The target is a putative 5-carboxymethyl-2-hydroxymuconate delta-isomerase from Taylorella, possibly a single domain of it.

Target sequence: MSECKTVFPVSKPVTIAIHGKEERFPVGRIFCIGRNYQEHAAEMNYEPVDKSQTDPIFFIKSACHVAHSHSQEILRVPYPLGTSNLHHEVELVLAFGKDLDAGESAGAGSGLTKERILDAIYGYAVGLDMTRRDLQSVAKKNGFPWDGAKDFADSVILGELTEKTALANPWMDNVGIKLTVNDEVRQDGVTSDLIWTIDECIAYLAKFYDFKAGDLVMTGTPSGVGPVVRGDKLHGSVEGLQDLRVEYF

Starting nanobody, numbered sequentially along the chain: EVQLQASGGGFVQPGGSLRLSCAASGSTSSIFSLGWFRQAPGKEREFVSAIRIGKGVPSYYADSVKGRFTISRDNSKNTVYLQMNSLRAEDTATYYCAPWDGTKGGGGADYWGQGTQVTVSS

All structures and binding outcomes here are predictions from modeled complexes, not measurements.

## Candidate 1: S30Y

Our model estimates that S30Y, in CDR1, diminishes binding. The binder's Ser30 has no steady contact with the target, and with tyrosine in its place the model cannot position the nanobody reliably. The contacts do not explain the loss, and the starting sequence remains the working design.

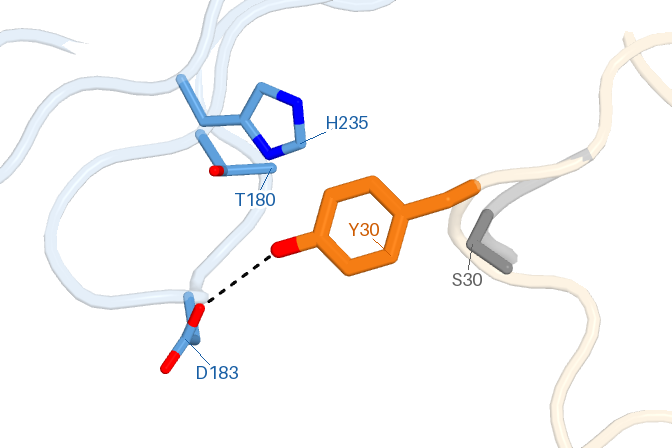
S30Y near target Thr180, Asp183 and His235, with the old side chain gray, the new one orange and target residues blue. Here and below, any dashes link polar atoms that lie close in one sampled model; the discussion ignores those that don't recur across predictions.

## Candidate 2: K104R

The computed verdict on K104R, in CDR3, is a probable loss in affinity. The binder's Lys104 hydrogen-bonds to the backbone of target Thr165, pairs backbone to backbone with Ala166 and rests against Leu167. Arginine preserves the charge but yields no dependable binding mode, perhaps because its broad, flat tip fits this site less well. Lysine stays.

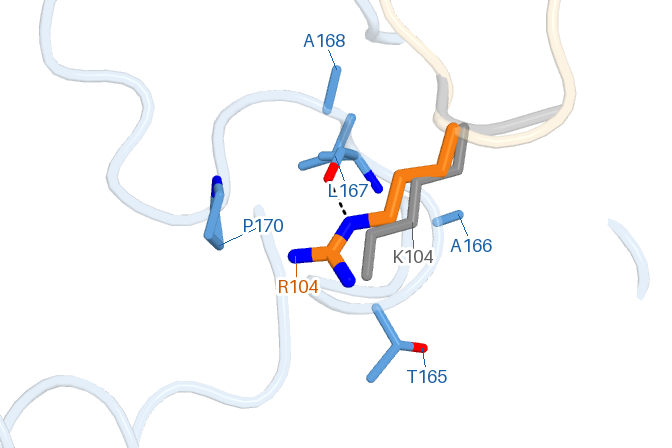
K104R beside target Thr165, Ala166, Leu167, Ala168 and Pro170.

## Candidate 3: S29K

What S29K is predicted to do to binding is strengthen it. This CDR1 position makes a backbone hydrogen bond to target Lys178 as either serine or lysine, so the contacts leave the gain unexplained. The swap enters the working design.

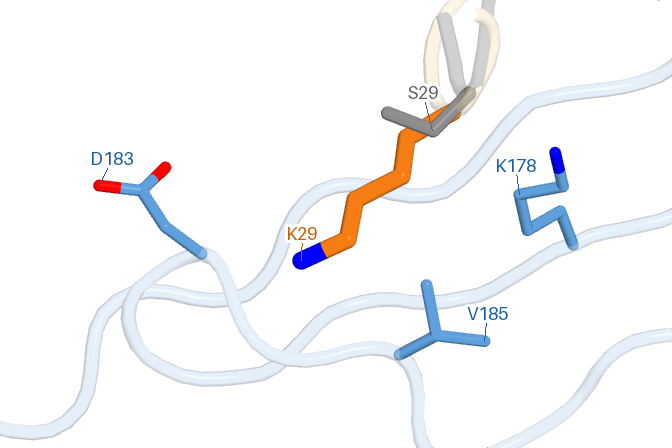
S29K with target Lys178, Asp183 and Val185.

## Candidate 4: F32Q

Our model estimates that F32Q greatly diminishes binding. The binder's Phe32, in CDR1, lies across two stretches of the target, mostly strand: Gly176, Ile177 and Lys178, and Ser237, Val238 and Glu239. With glutamine, the placement of the nanobody becomes uncertain. A flexible, polar side chain probably cannot replace the flat, nonpolar face of the ring, and the swap is dropped.

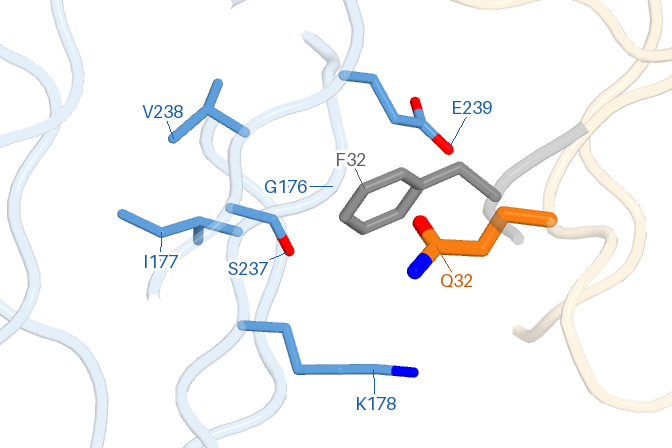
F32Q against target residues Gly176 to Lys178 and Ser237 to Glu239.

## Candidate 5: K104R with Lys29 present

The forecast for K104R, now made on the design carrying S29K, is a large loss in affinity. Once again, lysine's contacts with target Thr165, Ala166 and Leu167 give way to an unresolved complex. The change in CDR1 does not rescue arginine, which suggests that positive charge alone is not enough here. The working design keeps Lys104.

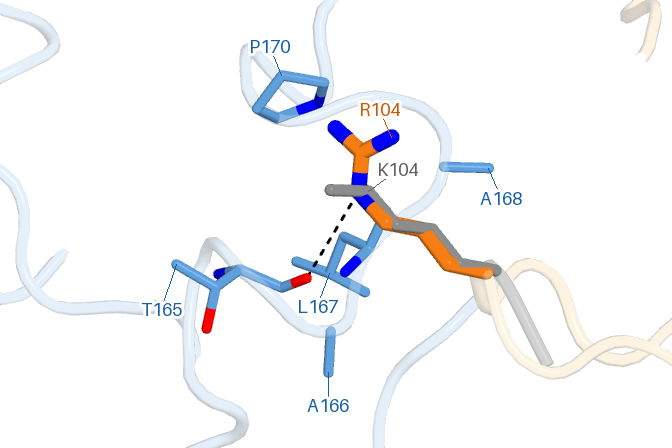
K104R and the target's Thr165, Ala166, Leu167, Ala168 and Pro170.

## Candidate 6: S30Y with Lys29 present

The expected effect of S30Y on the current working design is to strengthen binding. Where serine had no lasting contact, the binder's Tyr30 hydrogen-bonds to target Thr180 and Asp183 and packs against Thr180 and His235. Tyrosine suits such a patch because it offers both a ring for packing and a hydroxyl for polar partners. The binder's Lys29 also gains contact with target Val185.

Only S29K separates this candidate from the first, so the value of tyrosine appears to depend on its neighbor. S30Y is carried forward.

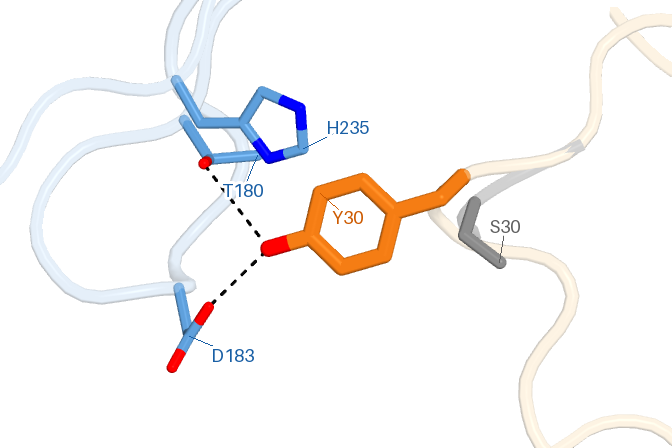
S30Y alongside target Thr180, Asp183 and His235.

## Candidate 7: P58A

Our model estimates that P58A, in CDR2, greatly boosts binding. The binder's Pro58 packs against target Asn174, whereas alanine only grazes it. The adjacent binder residue, Val57, gains a backbone hydrogen bond to Asn174, while the binder's Lys55 loses its packing on target Val190. Proline restricts the backbone, so removing it may let the loop settle into a better hydrogen-bonding position. Ala58 joins the working design.

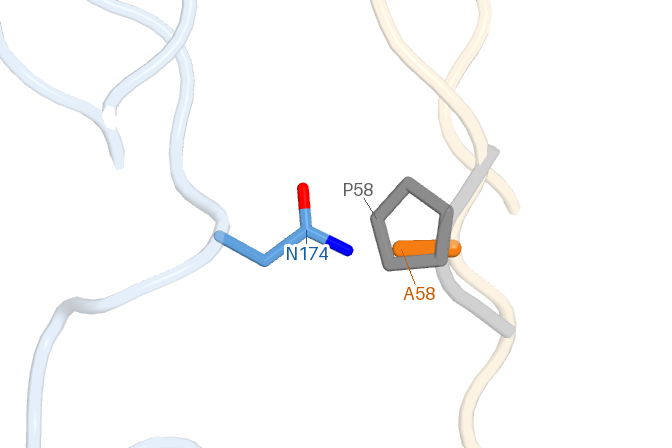
P58A next to target Asn174.

## Candidate 8: S33D

For S33D, the prediction is a large loss in affinity. The binder's Ser33, in CDR1, hydrogen-bonds to target Glu239, and the aspartate version has no reliable docked arrangement. The swap removes a hydrogen-bond donor and would bring two negative charges together, either of which could account for the result. Serine is retained.

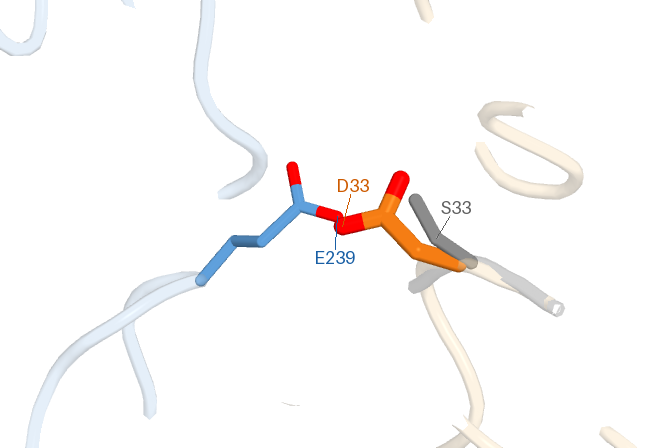
S33D near target Glu239, with the variant superimposed on the earlier design's pose.

## Candidate 9: F32N

What F32N does to modeled binding is weaken it severely. Phenylalanine's broad contact with the target strands is lost, and no trustworthy complex replaces it. Asparagine is polar like glutamine and shorter still, so it probably covers the surface poorly. The working design is unchanged.

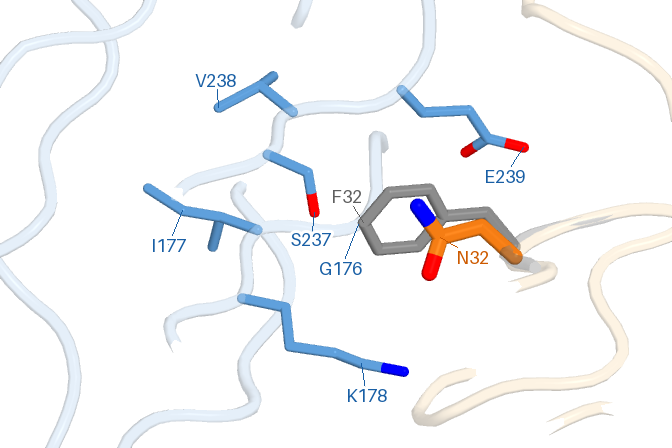
F32N facing target Gly176 to Lys178 and Ser237 to Glu239.

## Candidate 10: T103L

Our model estimates that T103L, in CDR3, leaves binding about the same. The binder's Thr103 only skims target Ala166, Leu167, Ala168 and Gly240, while leucine packs against Ala166. The added nonpolar contact brings no clear benefit, suggesting that this side chain is peripheral to the interface. Threonine stays.

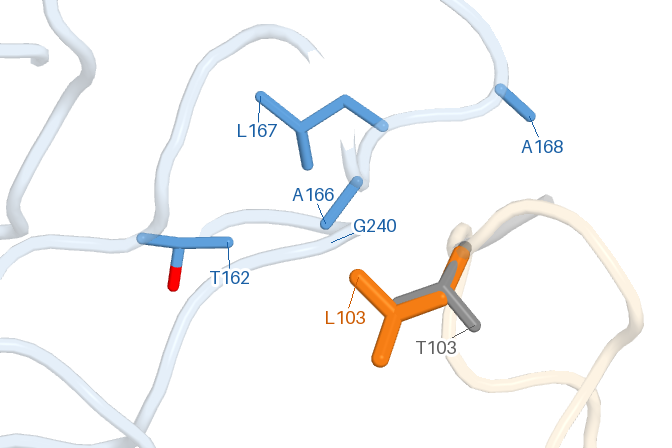
T103L among target Thr162, Ala166, Leu167, Ala168 and Gly240.

## Candidate 11: G102T

The computed reading of G102T is a steep loss in affinity. The binder's Gly102, in CDR3, forms a backbone-to-backbone hydrogen bond with target Ala168, which threonine scarcely reaches. The binder's Tyr60 and Trp100 also lose their packing on Ala168, and its Val57 loses the bond to target Asn174. A new salt bridge from binder Lys55 to target Glu39 does not compensate. Glycine probably permits a close approach that a branched side chain obstructs, and it is kept.

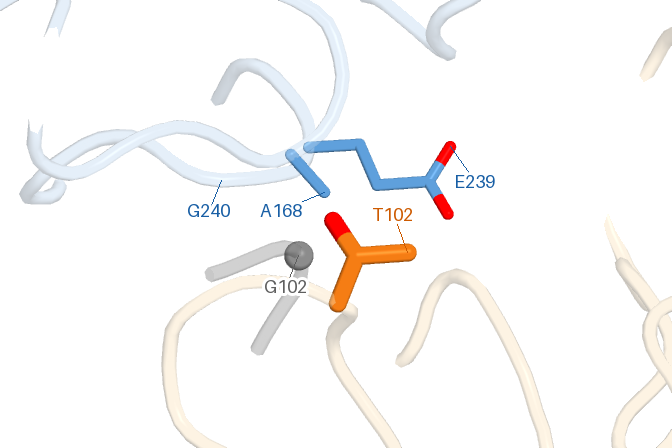
G102T with target Ala168, Glu239 and Gly240.

## Candidate 12: G56S

G56S, in CDR2, is expected to weaken binding sharply. The binder's Gly56 lightly brushes target Val190, and serine brushes both Val190 and Asn174. The binder's Arg52 and Tyr60 gain hydrogen bonds to Asn174, and Arg52 packs against it too, but the backbone bond from binder Val57 to Asn174 disappears. Glycine may allow a loop shape that supports this bond and matters more than the added contacts. The swap is discarded.

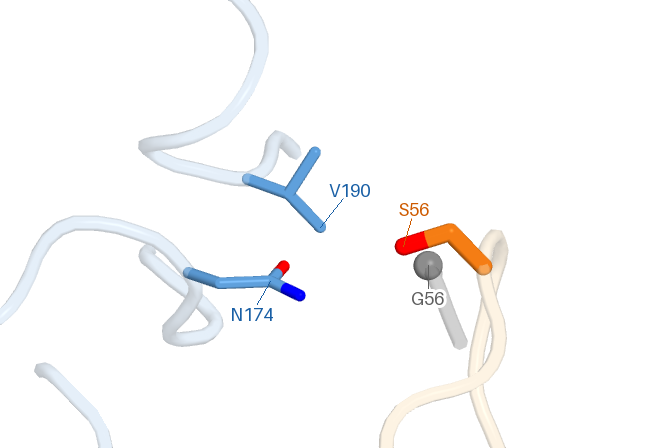
G56S near target Asn174 and Val190.

## Candidate 13: S33F

Our model estimates that S33F greatly diminishes binding. Phenylalanine packs against target Glu239 but cannot supply serine's hydrogen bond. The binder's neighboring Phe32 also loses contact with target Ile177, although its Arg52 gains a hydrogen bond to target Asn174. Taken with S33D, this suggests that position 33 needs a small, uncharged donor. Ser33 remains.

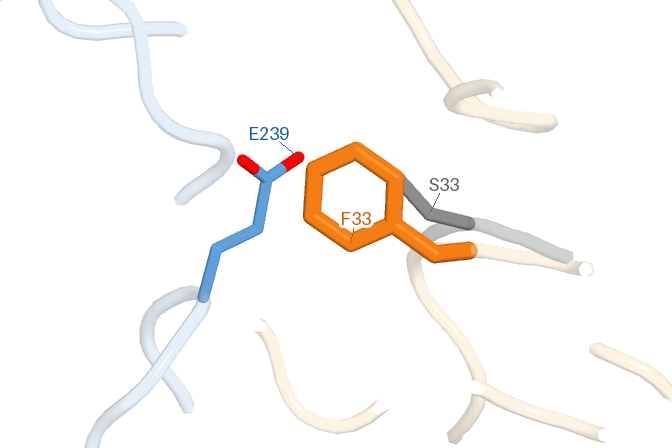
S33F beside target Glu239.

## Candidate 14: F32A

The outlook for F32A is a large predicted drop in affinity. Alanine trims the ring that spans the target strands back to a methyl group, and the model finds no convincing placement for the binder. Since alanine is nonpolar, size evidently matters here as well. The swap is not adopted.

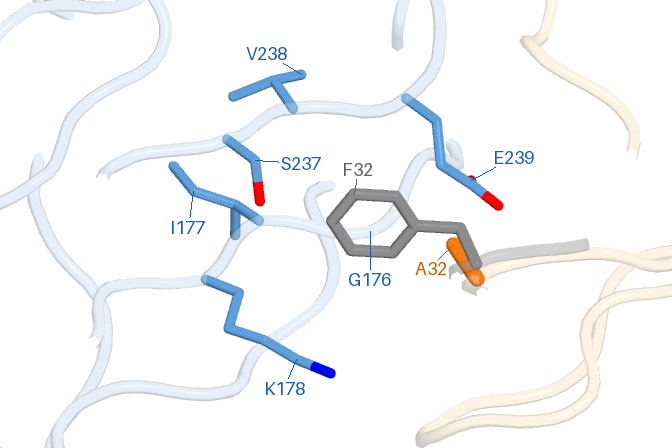
F32A opposite target Gly176 to Lys178 and Ser237 to Glu239.

## Candidate 15: F32E

What F32E is computed to do to binding is weaken it greatly. Glutamate might pair with target Lys178, but it would also sit near target Glu239, and the modeled complex is again unreliable. Every replacement tried here lacks the large nonpolar ring, which is the simplest explanation for their shared outcome. Phe32 stays.

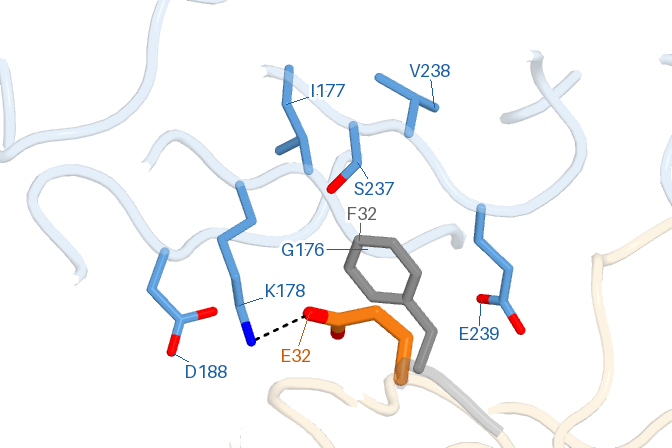
F32E with target Gly176 to Lys178, Asp188 and Ser237 to Glu239.

## Candidate 16: K104L

Our model estimates that K104L diminishes binding. Leucine preserves the backbone pairing with target Ala166 and the packing on Leu167, and adds contact with Ala168, but the hydrogen bond to the Thr165 backbone is gone. Together with the arginine results, this suggests that the site favors lysine's slender chain and compact donor tip. Lysine is retained.

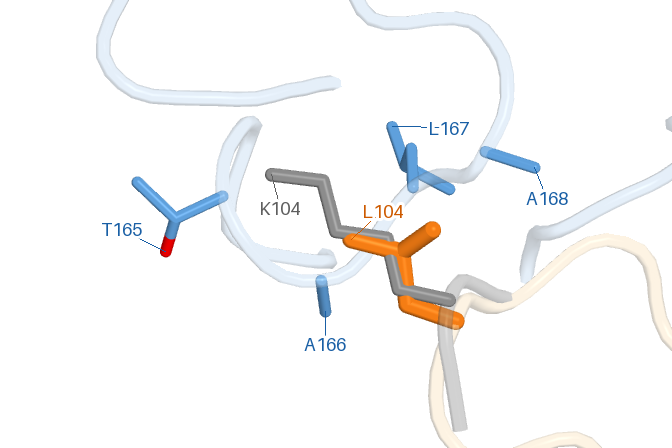
K104L against target Thr165, Ala166, Leu167 and Ala168.

## What the target favors

The best design carries S29K, S30Y and P58A. It is predicted to bind far better than the starting nanobody, and its interface is modeled with confidence.

Final sequence: EVQLQASGGGFVQPGGSLRLSCAASGSTKYIFSLGWFRQAPGKEREFVSAIRIGKGVASYYADSVKGRFTISRDNSKNTVYLQMNSLRAEDTATYYCAPWDGTKGGGGADYWGQGTQVTVSS

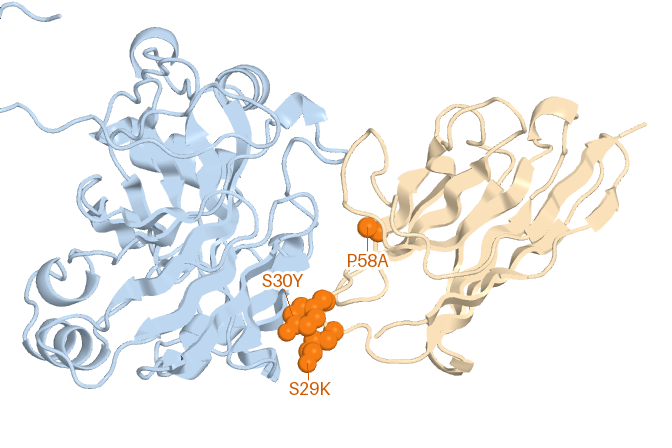
The final complex, with the target pale blue, the binder pale orange and side chains that differ from the start as orange spheres.

In CDR1, the predictions favor a large nonpolar ring, phenylalanine, at position 32 to cover the target strands, and a small hydroxyl at 33 for target Glu239. Tyr30 extends the interface to target Thr180, Asp183 and His235, but helps only with Lys29 beside it. That lysine contacts target Lys178, Val185 and the Asp183 backbone.

In CDR2, they favor glycine at 56 and alanine over proline at 58, a combination in which the Val57 backbone bonds to target Asn174. The binder's Arg52, never varied, forms a salt bridge with target Glu239.

In CDR3, they favor close backbone pairing, with binder Asp101, Gly102 and Lys104 meeting target Gly240, Ala168 and Ala166, respectively. The binder's Trp100 and framework Tyr60 also pack on target Ala168. Lysine is preferred at 104, while 103 accepts threonine or leucine.

The predictions argue against small or polar residues at binder position 32, negative charge or bulk at 33, side chains at glycines 56 and 102, and arginine or leucine at 104. New contacts do not appear to repay the loss of the existing hydrogen bonds to the target.